The target is a CheW-like domain-containing protein from Gemmatimonadota.

Target sequence: MKGYLLVRSEGKSYGLPVGRVLEVGDATEVLSIPRKLPAVRGLTPLRGRLVPLIHLGAFLSGRPAPAVEGVLTVVLVELAGKQVAFEVDDADAVVREEPLPVPRGQTLPWAAGVAERESGLVPILDLDALGDRI

Starting minibinder sequence: MRAIVTKLGWSYVVRISDGNILYEFIVYPDEVELYSVGRNGVWIDPAEDLDLDIDEVDFDENEGVSAEVRAEIRRMLREALSR

Predicted starting complex, target first:
Amino acid sequence: MKGYLLVRSEGKSYGLPVGRVLEVGDATEVLSIPRKLPAVRGLTPLRGRLVPLIHLGAFLSGRPAPAVEGVLTVVLVELAGKQVAFEVDDADAVVREEPLPVPRGQTLPWAAGVAERESGLVPILDLDALGDRI
Amino acid sequence: MRAIVTKLGWSYVVRISDGNILYEFIVYPDEVELYSVGRNGVWIDPAEDLDLDIDEVDFDENEGVSAEVRAEIRRMLREALSR
Repeated sequence: MKGYLLVRSEGKSYGLPVGRVLEVGDATEVLSIPRKLPAVRGLTPLRGRLVPLIHLGAFLSGRPAPAVEGVLTVVLVELAGKQVAFEVDDADAVVREEPLPVPRGQTLPWAAGVAERESGLVPILDLDALGDRI
Repeated sequence: MRAIVTKLGWSYVVRISDGNILYEFIVYPDEVELYSVGRNGVWIDPAEDLDLDIDEVDFDENEGVSAEVRAEIRRMLREALSR
């Protein structure tokens, strides 16, 4: 399946492979569960299931999810045979283009490719690689 | 062993402590999922055989969850653990 969903987290843009995106939605209830992965806020109900809620930017940078209140924008994805919700600042549009290879000399172990945008290169996430780390 | 039951949406998150082992189940209306097993923040593969006797687990301190719901949760967990 071709294409990626553009999202932003902490002011940075990322692409989520559209074939792995199940839903863009909101998280309104979160049960905090302490985990060794500090970007995980806890569990949230989506589509009748409880899924982990993970702050995307914090996860990619190895930081704790920042304090937040209110309704969270989330992208439900399939990852390593399970479903997780990535919290994002904003989910924009699906772009139906093939991503480019990650340029040589770039160290982006969680990126499967890049997309050329007017704002620069946008990493397209390797959700299989991220799943190994969750 | 004591269970802490928290309602979340239409489901219940059931945390059972056995010394330094923490079992976390999600009880949906129609099924039970073993979500994780951990030892003080170190997670154990939940595919391993569990030696957990649900009938030894104390559900009594869950005042926000009715006795009827607690009994149903125990029944569902017992069925799931016997598989």

All structures and binding outcomes described here are computational predictions, not measurements.

## Mutant 1

Changing binder glutamate 31 to lysine is predicted to reduce affinity relative to the starting design, which remains the template for further mutations. Glu31, on strand 4, forms a salt bridge with target Arg49, whereas the mutant cannot be placed reliably on the target. Lysine probably turns an attraction into repulsion between like charges.

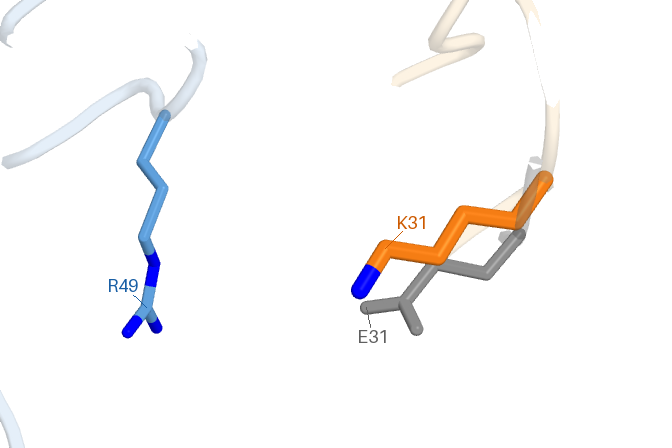
Glutamate 31 to lysine beside target Arg49, with the old side chain in gray, the new one in orange and the target in blue. In every panel, a dashed line is a polar contact in that particular model; a bond that most other predictions lack is treated as absent in the text.

## Mutant 2

With leucine 8 changed to phenylalanine, the design is expected to be a far inferior binder. Leu8, on strand 1, nestles among target Glu29, Leu31, Leu43, Pro45 and Leu50. No dependable complex emerges with phenylalanine, suggesting that its larger, rigid ring does not fit this mostly hydrophobic patch. Leu8 stays.

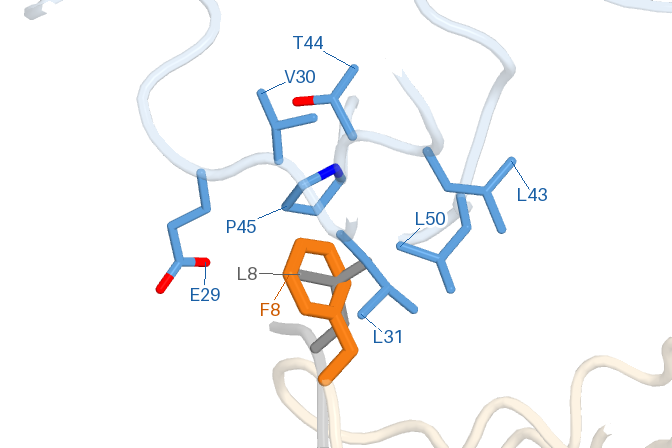
Leucine 8 to phenylalanine, with target residues including Glu29, Leu31, Leu43, Pro45 and Leu50.

## Mutant 3

Judged against the template, serine 11 to asparagine confers essentially no change in predicted binding. Both side chains rest against target Leu50 from strand 2 of the binder, so the somewhat larger amide appears to fit in this template without adding anything useful. The mutation is not carried forward.

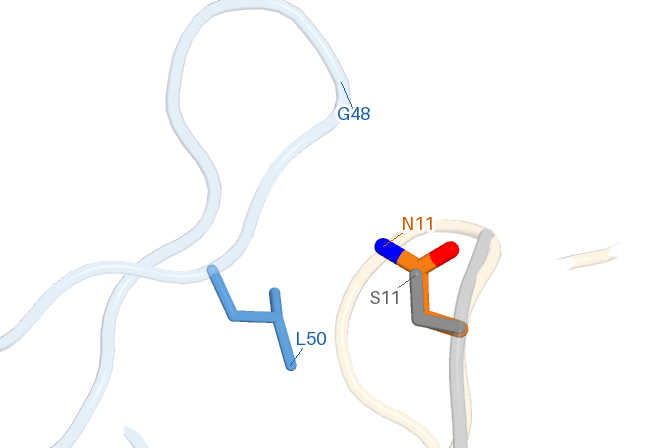
Serine 11 to asparagine, shown with target Gly48 and Leu50.

## Mutant 4

In the modelled complex, binder glycine 38 to tryptophan is an affinity-enhancing change. Gly38, on strand 4, has no persistent contact with the target, while tryptophan lies against target loop residues Pro34, Arg35 and Lys36. Its broad ring plausibly covers the proline and the aliphatic stems of the basic side chains.

Elsewhere, binder Tyr35 gains contact with target Ile33, and binder Glu24 trades its salt bridge with target Arg35 for contact with Pro34. The added packing seems to outweigh the lost charge pair, and this mutant becomes the template.

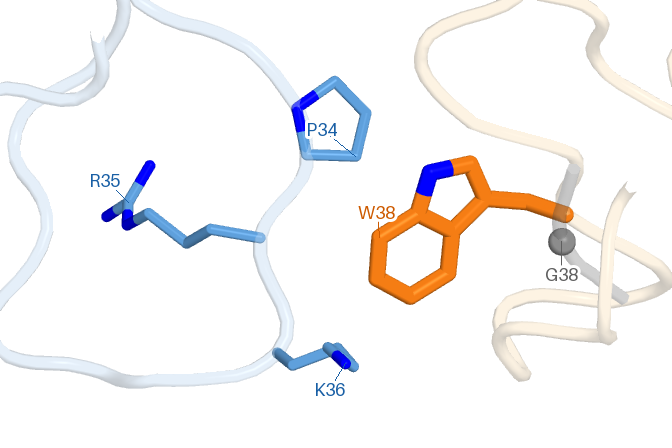
Glycine 38 to tryptophan, shown with target Pro34, Arg35 and Lys36.

## Mutant 5

With glycine 9 mutated to methionine, the design is predicted to bind far more weakly, and the template is kept. Gly9 sits in a binder loop that only grazes target Glu29 and Pro45, and the mutant has no well-defined binding position. The loop may need glycine's backbone freedom, or it may lack room for a long side chain.

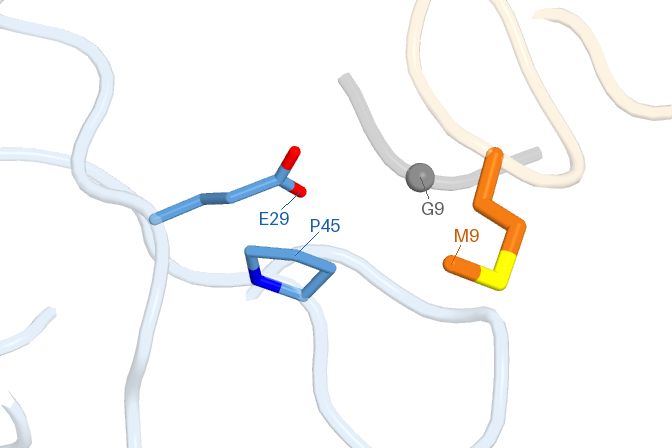
Glycine 9 to methionine, shown with target Glu29 and Pro45.

## Mutant 6

Relative to the template, tryptophan 10 to serine confers improved predicted binding. Neither residue at this binder loop position touches the target consistently, so the contacts do not explain the gain. A small polar residue may simply suit the loop better than a bulky aromatic one. Ser10 joins Trp38 in the template.

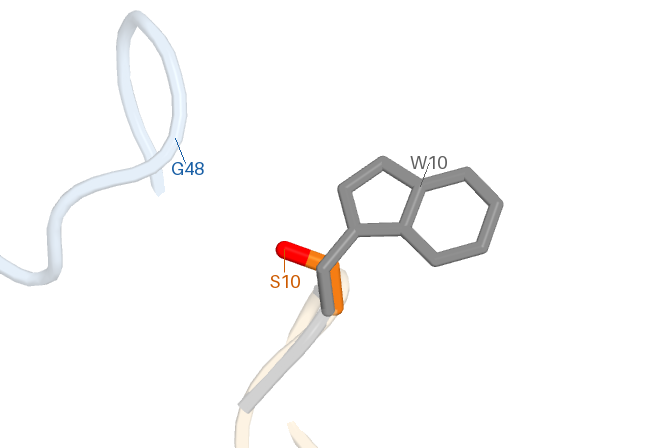
Tryptophan 10 to serine, shown with target Gly48.

## Mutant 7

On the template carrying Ser10 and Trp38, serine 11 to asparagine is computed to reduce affinity. Binder Asn11 keeps the contact with target Leu50 and adds a hydrogen bond to the backbone of target Gly48, which leaves the decline unexplained. The same mutation is neutral in mutant 3, so its effect appears to depend on the surrounding sequence. Ser11 is retained.

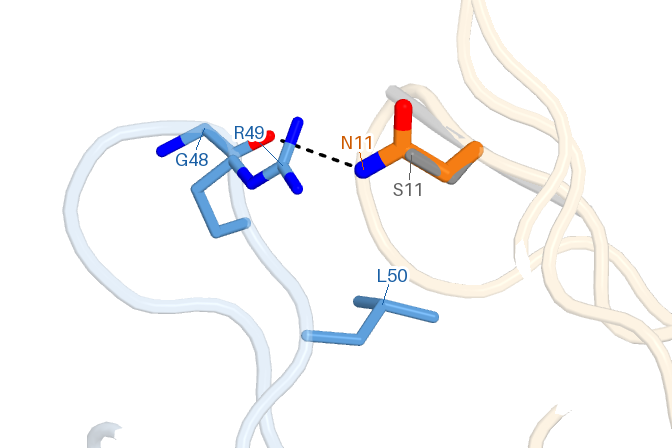
Serine 11 to asparagine, shown with target Gly48, Arg49 and Leu50.

## Mutant 8

With tyrosine 35 changed to phenylalanine, the design is expected to be a roughly equivalent binder. Either ring reaches from strand 4 to target Ile33 and Leu43, although the mutant loses a contact between binder Leu22 and target Pro34. The hydroxyl therefore seems to contribute little here. The template keeps tyrosine.

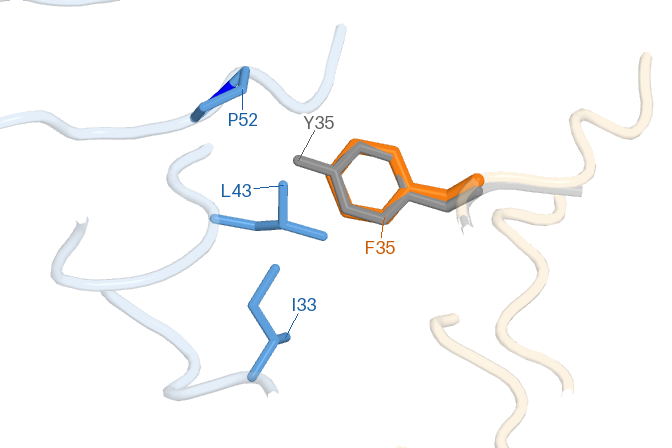
Tyrosine 35 to phenylalanine, shown with target Ile33, Leu43 and Pro52.

## Mutant 9

Compared with the template, glutamate 33 to arginine greatly diminishes predicted binding and is not adopted. Binder Glu33, on strand 4, only brushes target Arg49, yet the mutant yields no reliable complex. As with lysine at binder position 31, a positive charge near Arg49 is the likely problem, since electrostatic repulsion does not require close contact.

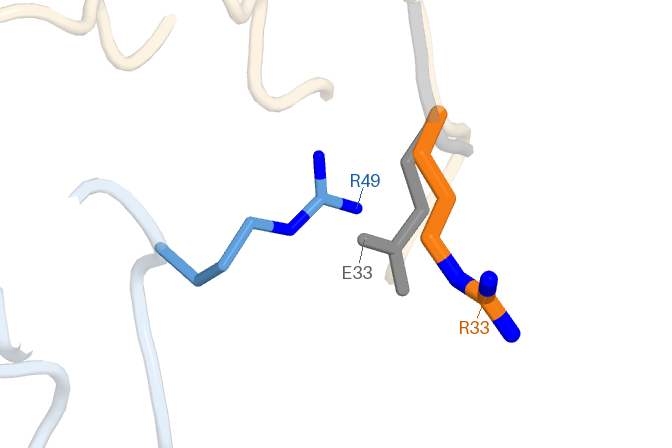
Glutamate 33 to arginine near target Arg49, with the mutant superimposed on the template's pose.

## Mutant 10

For the modelled complex, binder glutamate 24 to tryptophan is an approximately affinity-neutral change. Glu24, on strand 3, touches target Pro34, and tryptophan extends that contact to target Ile33. Binder Leu22 meanwhile loses its contact with Pro34, so gain and loss may offset each other. The template is unchanged.

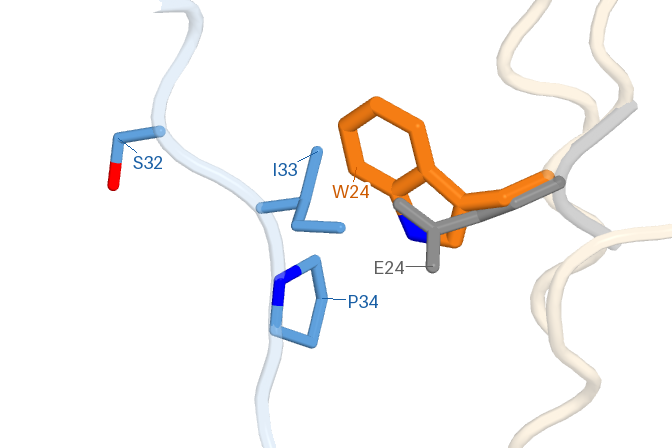
Glutamate 24 to tryptophan, shown with target Ser32, Ile33 and Pro34.

## Mutant 11

Once tyrosine 35 is mutated to leucine, the design is predicted to be a much poorer binder. Leucine scarcely reaches target Ile33 and Leu43, against which the tyrosine rests, and a new hydrogen bond from binder Arg15 to the backbone of target Ser32 does not compensate. Because phenylalanine is tolerated, the position appears to need an aromatic ring's reach and flat face. Tyr35 stays.

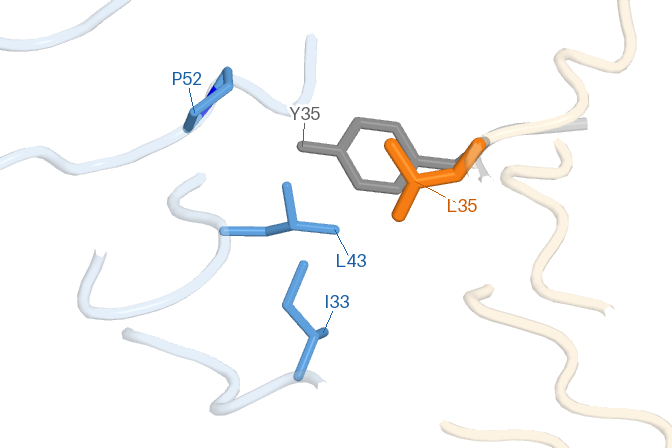
Tyrosine 35 to leucine, shown with target Ile33, Leu43 and Pro52.

## Mutant 12

Judged against the template, glutamate 24 to tyrosine confers stronger predicted binding. The ring covers target Ile33 as well as Pro34, while binder Leu22 again loses touch with Pro34. Tryptophan makes the same contacts without benefit, so contacts alone do not separate the two; the smaller tyrosine may fit this nonpolar stretch more comfortably. Tyr24 is carried into the template.

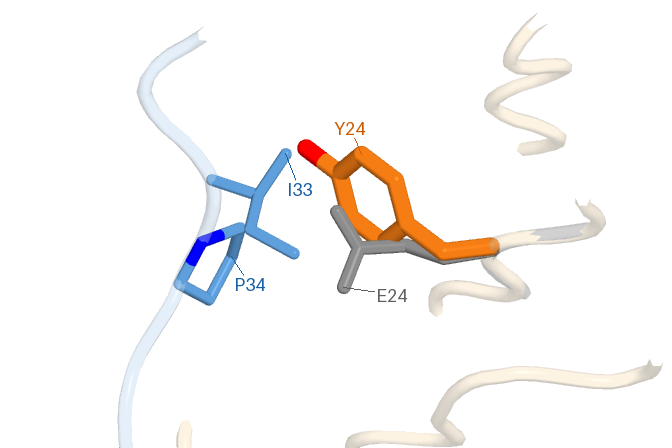
Glutamate 24 to tyrosine, shown with target Ile33 and Pro34.

## Mutant 13

Binder leucine 8 to valine is predicted to be an affinity-reducing change. Valine still meets target Leu31, Pro45 and Leu50 but no longer reaches Glu29 or Leu43. It preserves the hydrophobic character of the position, yet the shorter side chain probably leaves the patch underfilled. The template keeps leucine.

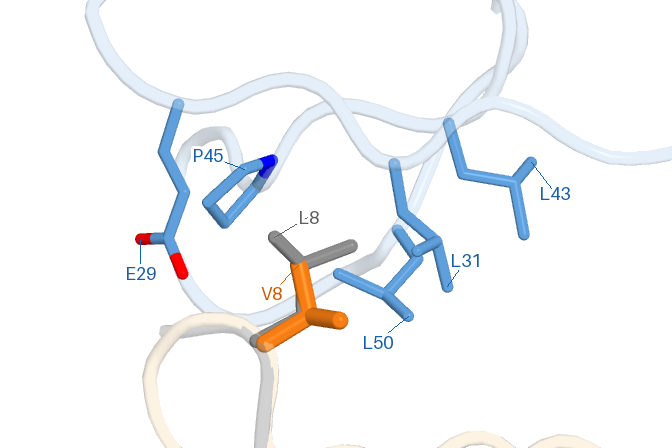
Leucine 8 to valine, shown with target Glu29, Leu31, Leu43, Pro45 and Leu50.

## Mutant 14

With leucine 8 changed to arginine, the design is expected to bind far less well. The snug contacts of Leu8 give way to an uncertain placement of the binder. Although arginine could in principle pair with target Glu29, the cost of burying its charge among leucines and a proline probably dominates. The mutation is discarded.

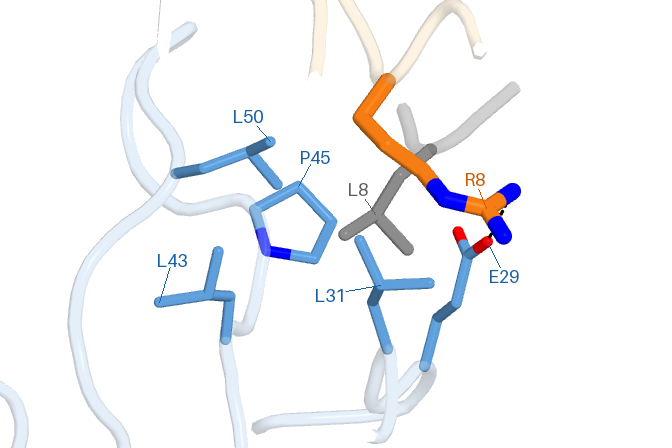
Leucine 8 to arginine, shown with target Glu29, Leu31, Leu43, Pro45 and Leu50.

## Mutant 15

Relative to the template, binder tyrosine 35 to arginine sharply diminishes computed binding. The mutation removes the ring that lies on target Ile33 and Leu43, and no trustworthy bound arrangement results. Arginine has ample length, but its charged tip is presumably a poor partner for these hydrophobic residues. Tyr35 is retained.

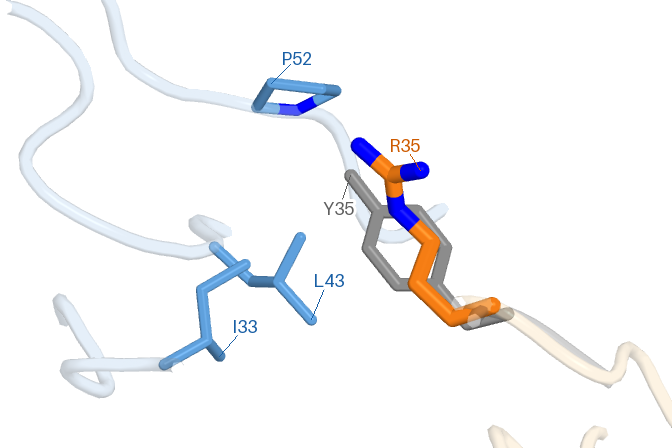
Tyrosine 35 to arginine, shown with target Ile33, Leu43 and Pro52.

## Mutant 16

In the predicted complex, binder tryptophan 38 to tyrosine lowers affinity. Tyrosine holds on to target Pro34 but gives up Arg35 and Lys36. An aromatic side chain alone thus seems insufficient, with the larger fused ring of tryptophan needed to span this target loop. Trp38 remains in the template.

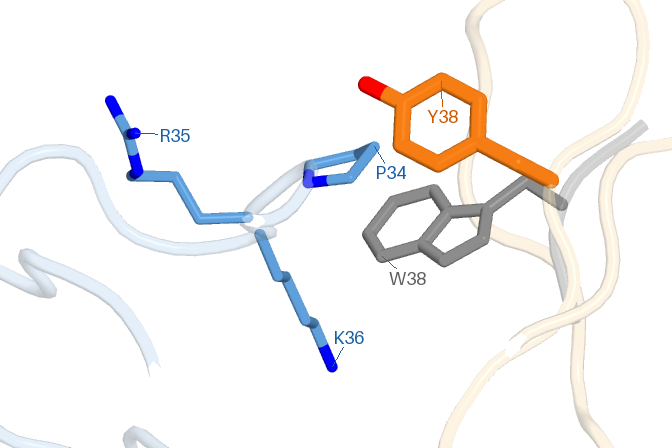
Tryptophan 38 to tyrosine, shown with target Pro34, Arg35 and Lys36.

## Mutant 17

With tyrosine 24 mutated to arginine, the design is predicted to be a far inferior binder. Tyr24 sits against target Ile33 and Pro34, whereas the mutant cannot be positioned with confidence. Arginine probably matches that nonpolar surface poorly and may also be repelled by nearby target Arg35. The template stands.

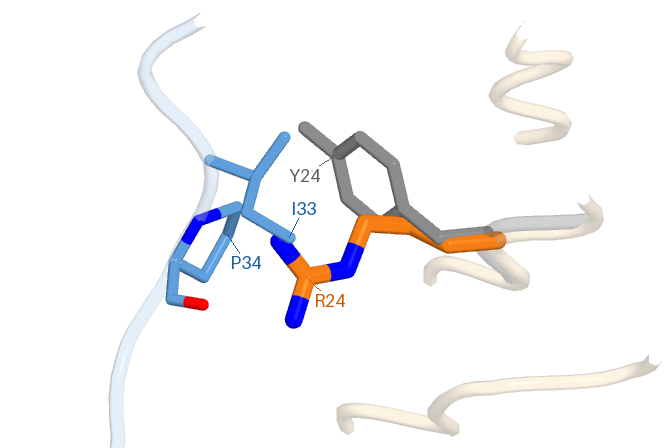
Tyrosine 24 to arginine near target Ile33 and Pro34, with the mutant superimposed on the template's pose.

## Mutant 18

Compared with the template, tyrosine 28 to phenylalanine confers much weaker predicted binding. Binder Tyr28, on strand 3, leans on target Arg49 and hydrogen bonds to the backbone of target Leu50. Phenylalanine touches both residues but cannot form that bond.

Contacts also shift elsewhere: binder Ser10 gains a hydrogen bond to the backbone of target Gly48, binder Val13 meets target Ile33, binder Tyr35 meets target Arg35, and binder Trp38 loses target Lys36. The hydroxyl, dispensable at binder position 35, may here hold the interface in register. Tyr28 stays.

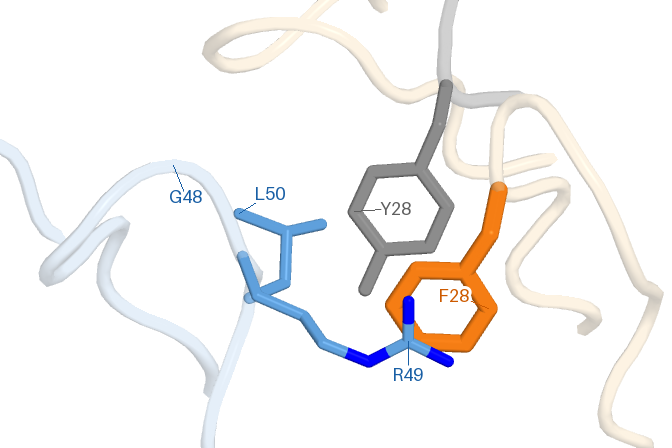
Tyrosine 28 to phenylalanine, shown with target Gly48, Arg49 and Leu50.

## Mutant 19

Binder serine 10 to histidine is modelled as an essentially affinity-neutral change. Neither side chain makes a lasting contact with the target, and this loop position appears to accept either polar residue, both being smaller than the original tryptophan. The template keeps Ser10.

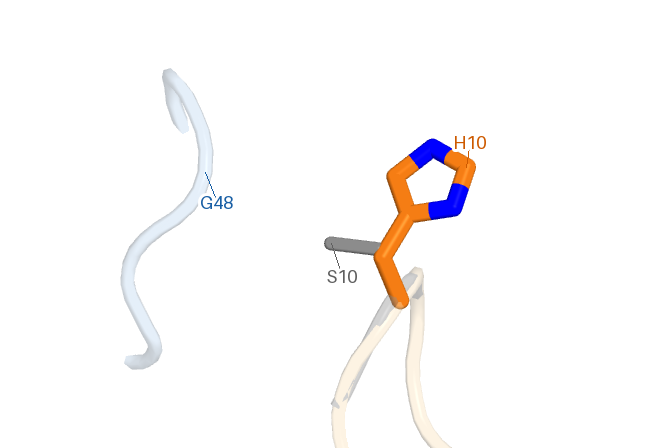
Serine 10 to histidine, shown with target Gly48.

## Final design and target preferences

The best design is mutant 12, which combines glycine 38 to tryptophan, tryptophan 10 to serine and glutamate 24 to tyrosine. It is predicted to bind far better than the starting design, and its interface is modelled with confidence.

Final sequence: MRAIVTKLGSSYVVRISDGNILYYFIVYPDEVELYSVWRNGVWIDPAEDLDLDIDEVDFDENEGVSAEVRAEIRRMLREALSR

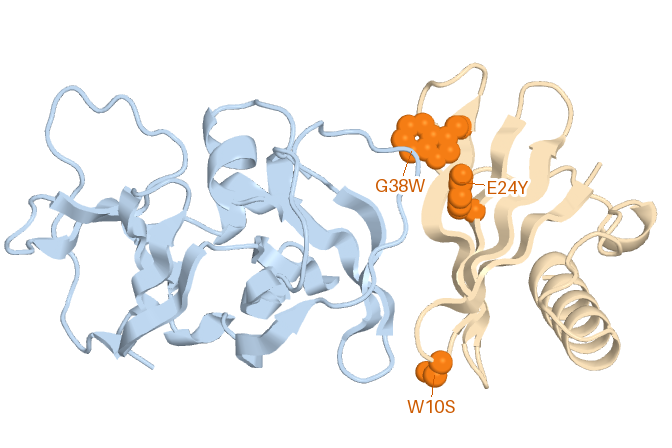
The final complex, with the target in pale blue, the binder in pale orange and the side chains that differ from the start as orange spheres.

The predictions favor a binder whose strands present closely fitted hydrophobic side chains. Leucine at binder position 8 suits the patch around target Leu31, Leu43, Pro45 and Leu50, with binder Thr6, Ser11, Val13 and Ile26 touching the same surface. Position 35 favors tyrosine or phenylalanine against target Ile33 and Leu43. Along the target loop from Ile33 to Lys36, the preferred binder residues are tyrosine at 24 and tryptophan at 38, with binder Trp43 also touching Lys36.

The favored polar contacts are the hydrogen bond from binder Tyr28 to the backbone of target Leu50 and the salt bridge from binder Glu31 to target Arg49, with binder Glu33 nearby. The binder loop does best with glycine at 9 and serine or histidine at 10, followed by serine at 11.

The predictions disfavor positive charge at binder positions 8, 24, 31, 33 and 35, methionine at 9, and loss of the Tyr28 hydroxyl. They also penalize hydrophobic replacements of a different size or shape: valine or phenylalanine at 8, leucine at 35 and tyrosine at 38.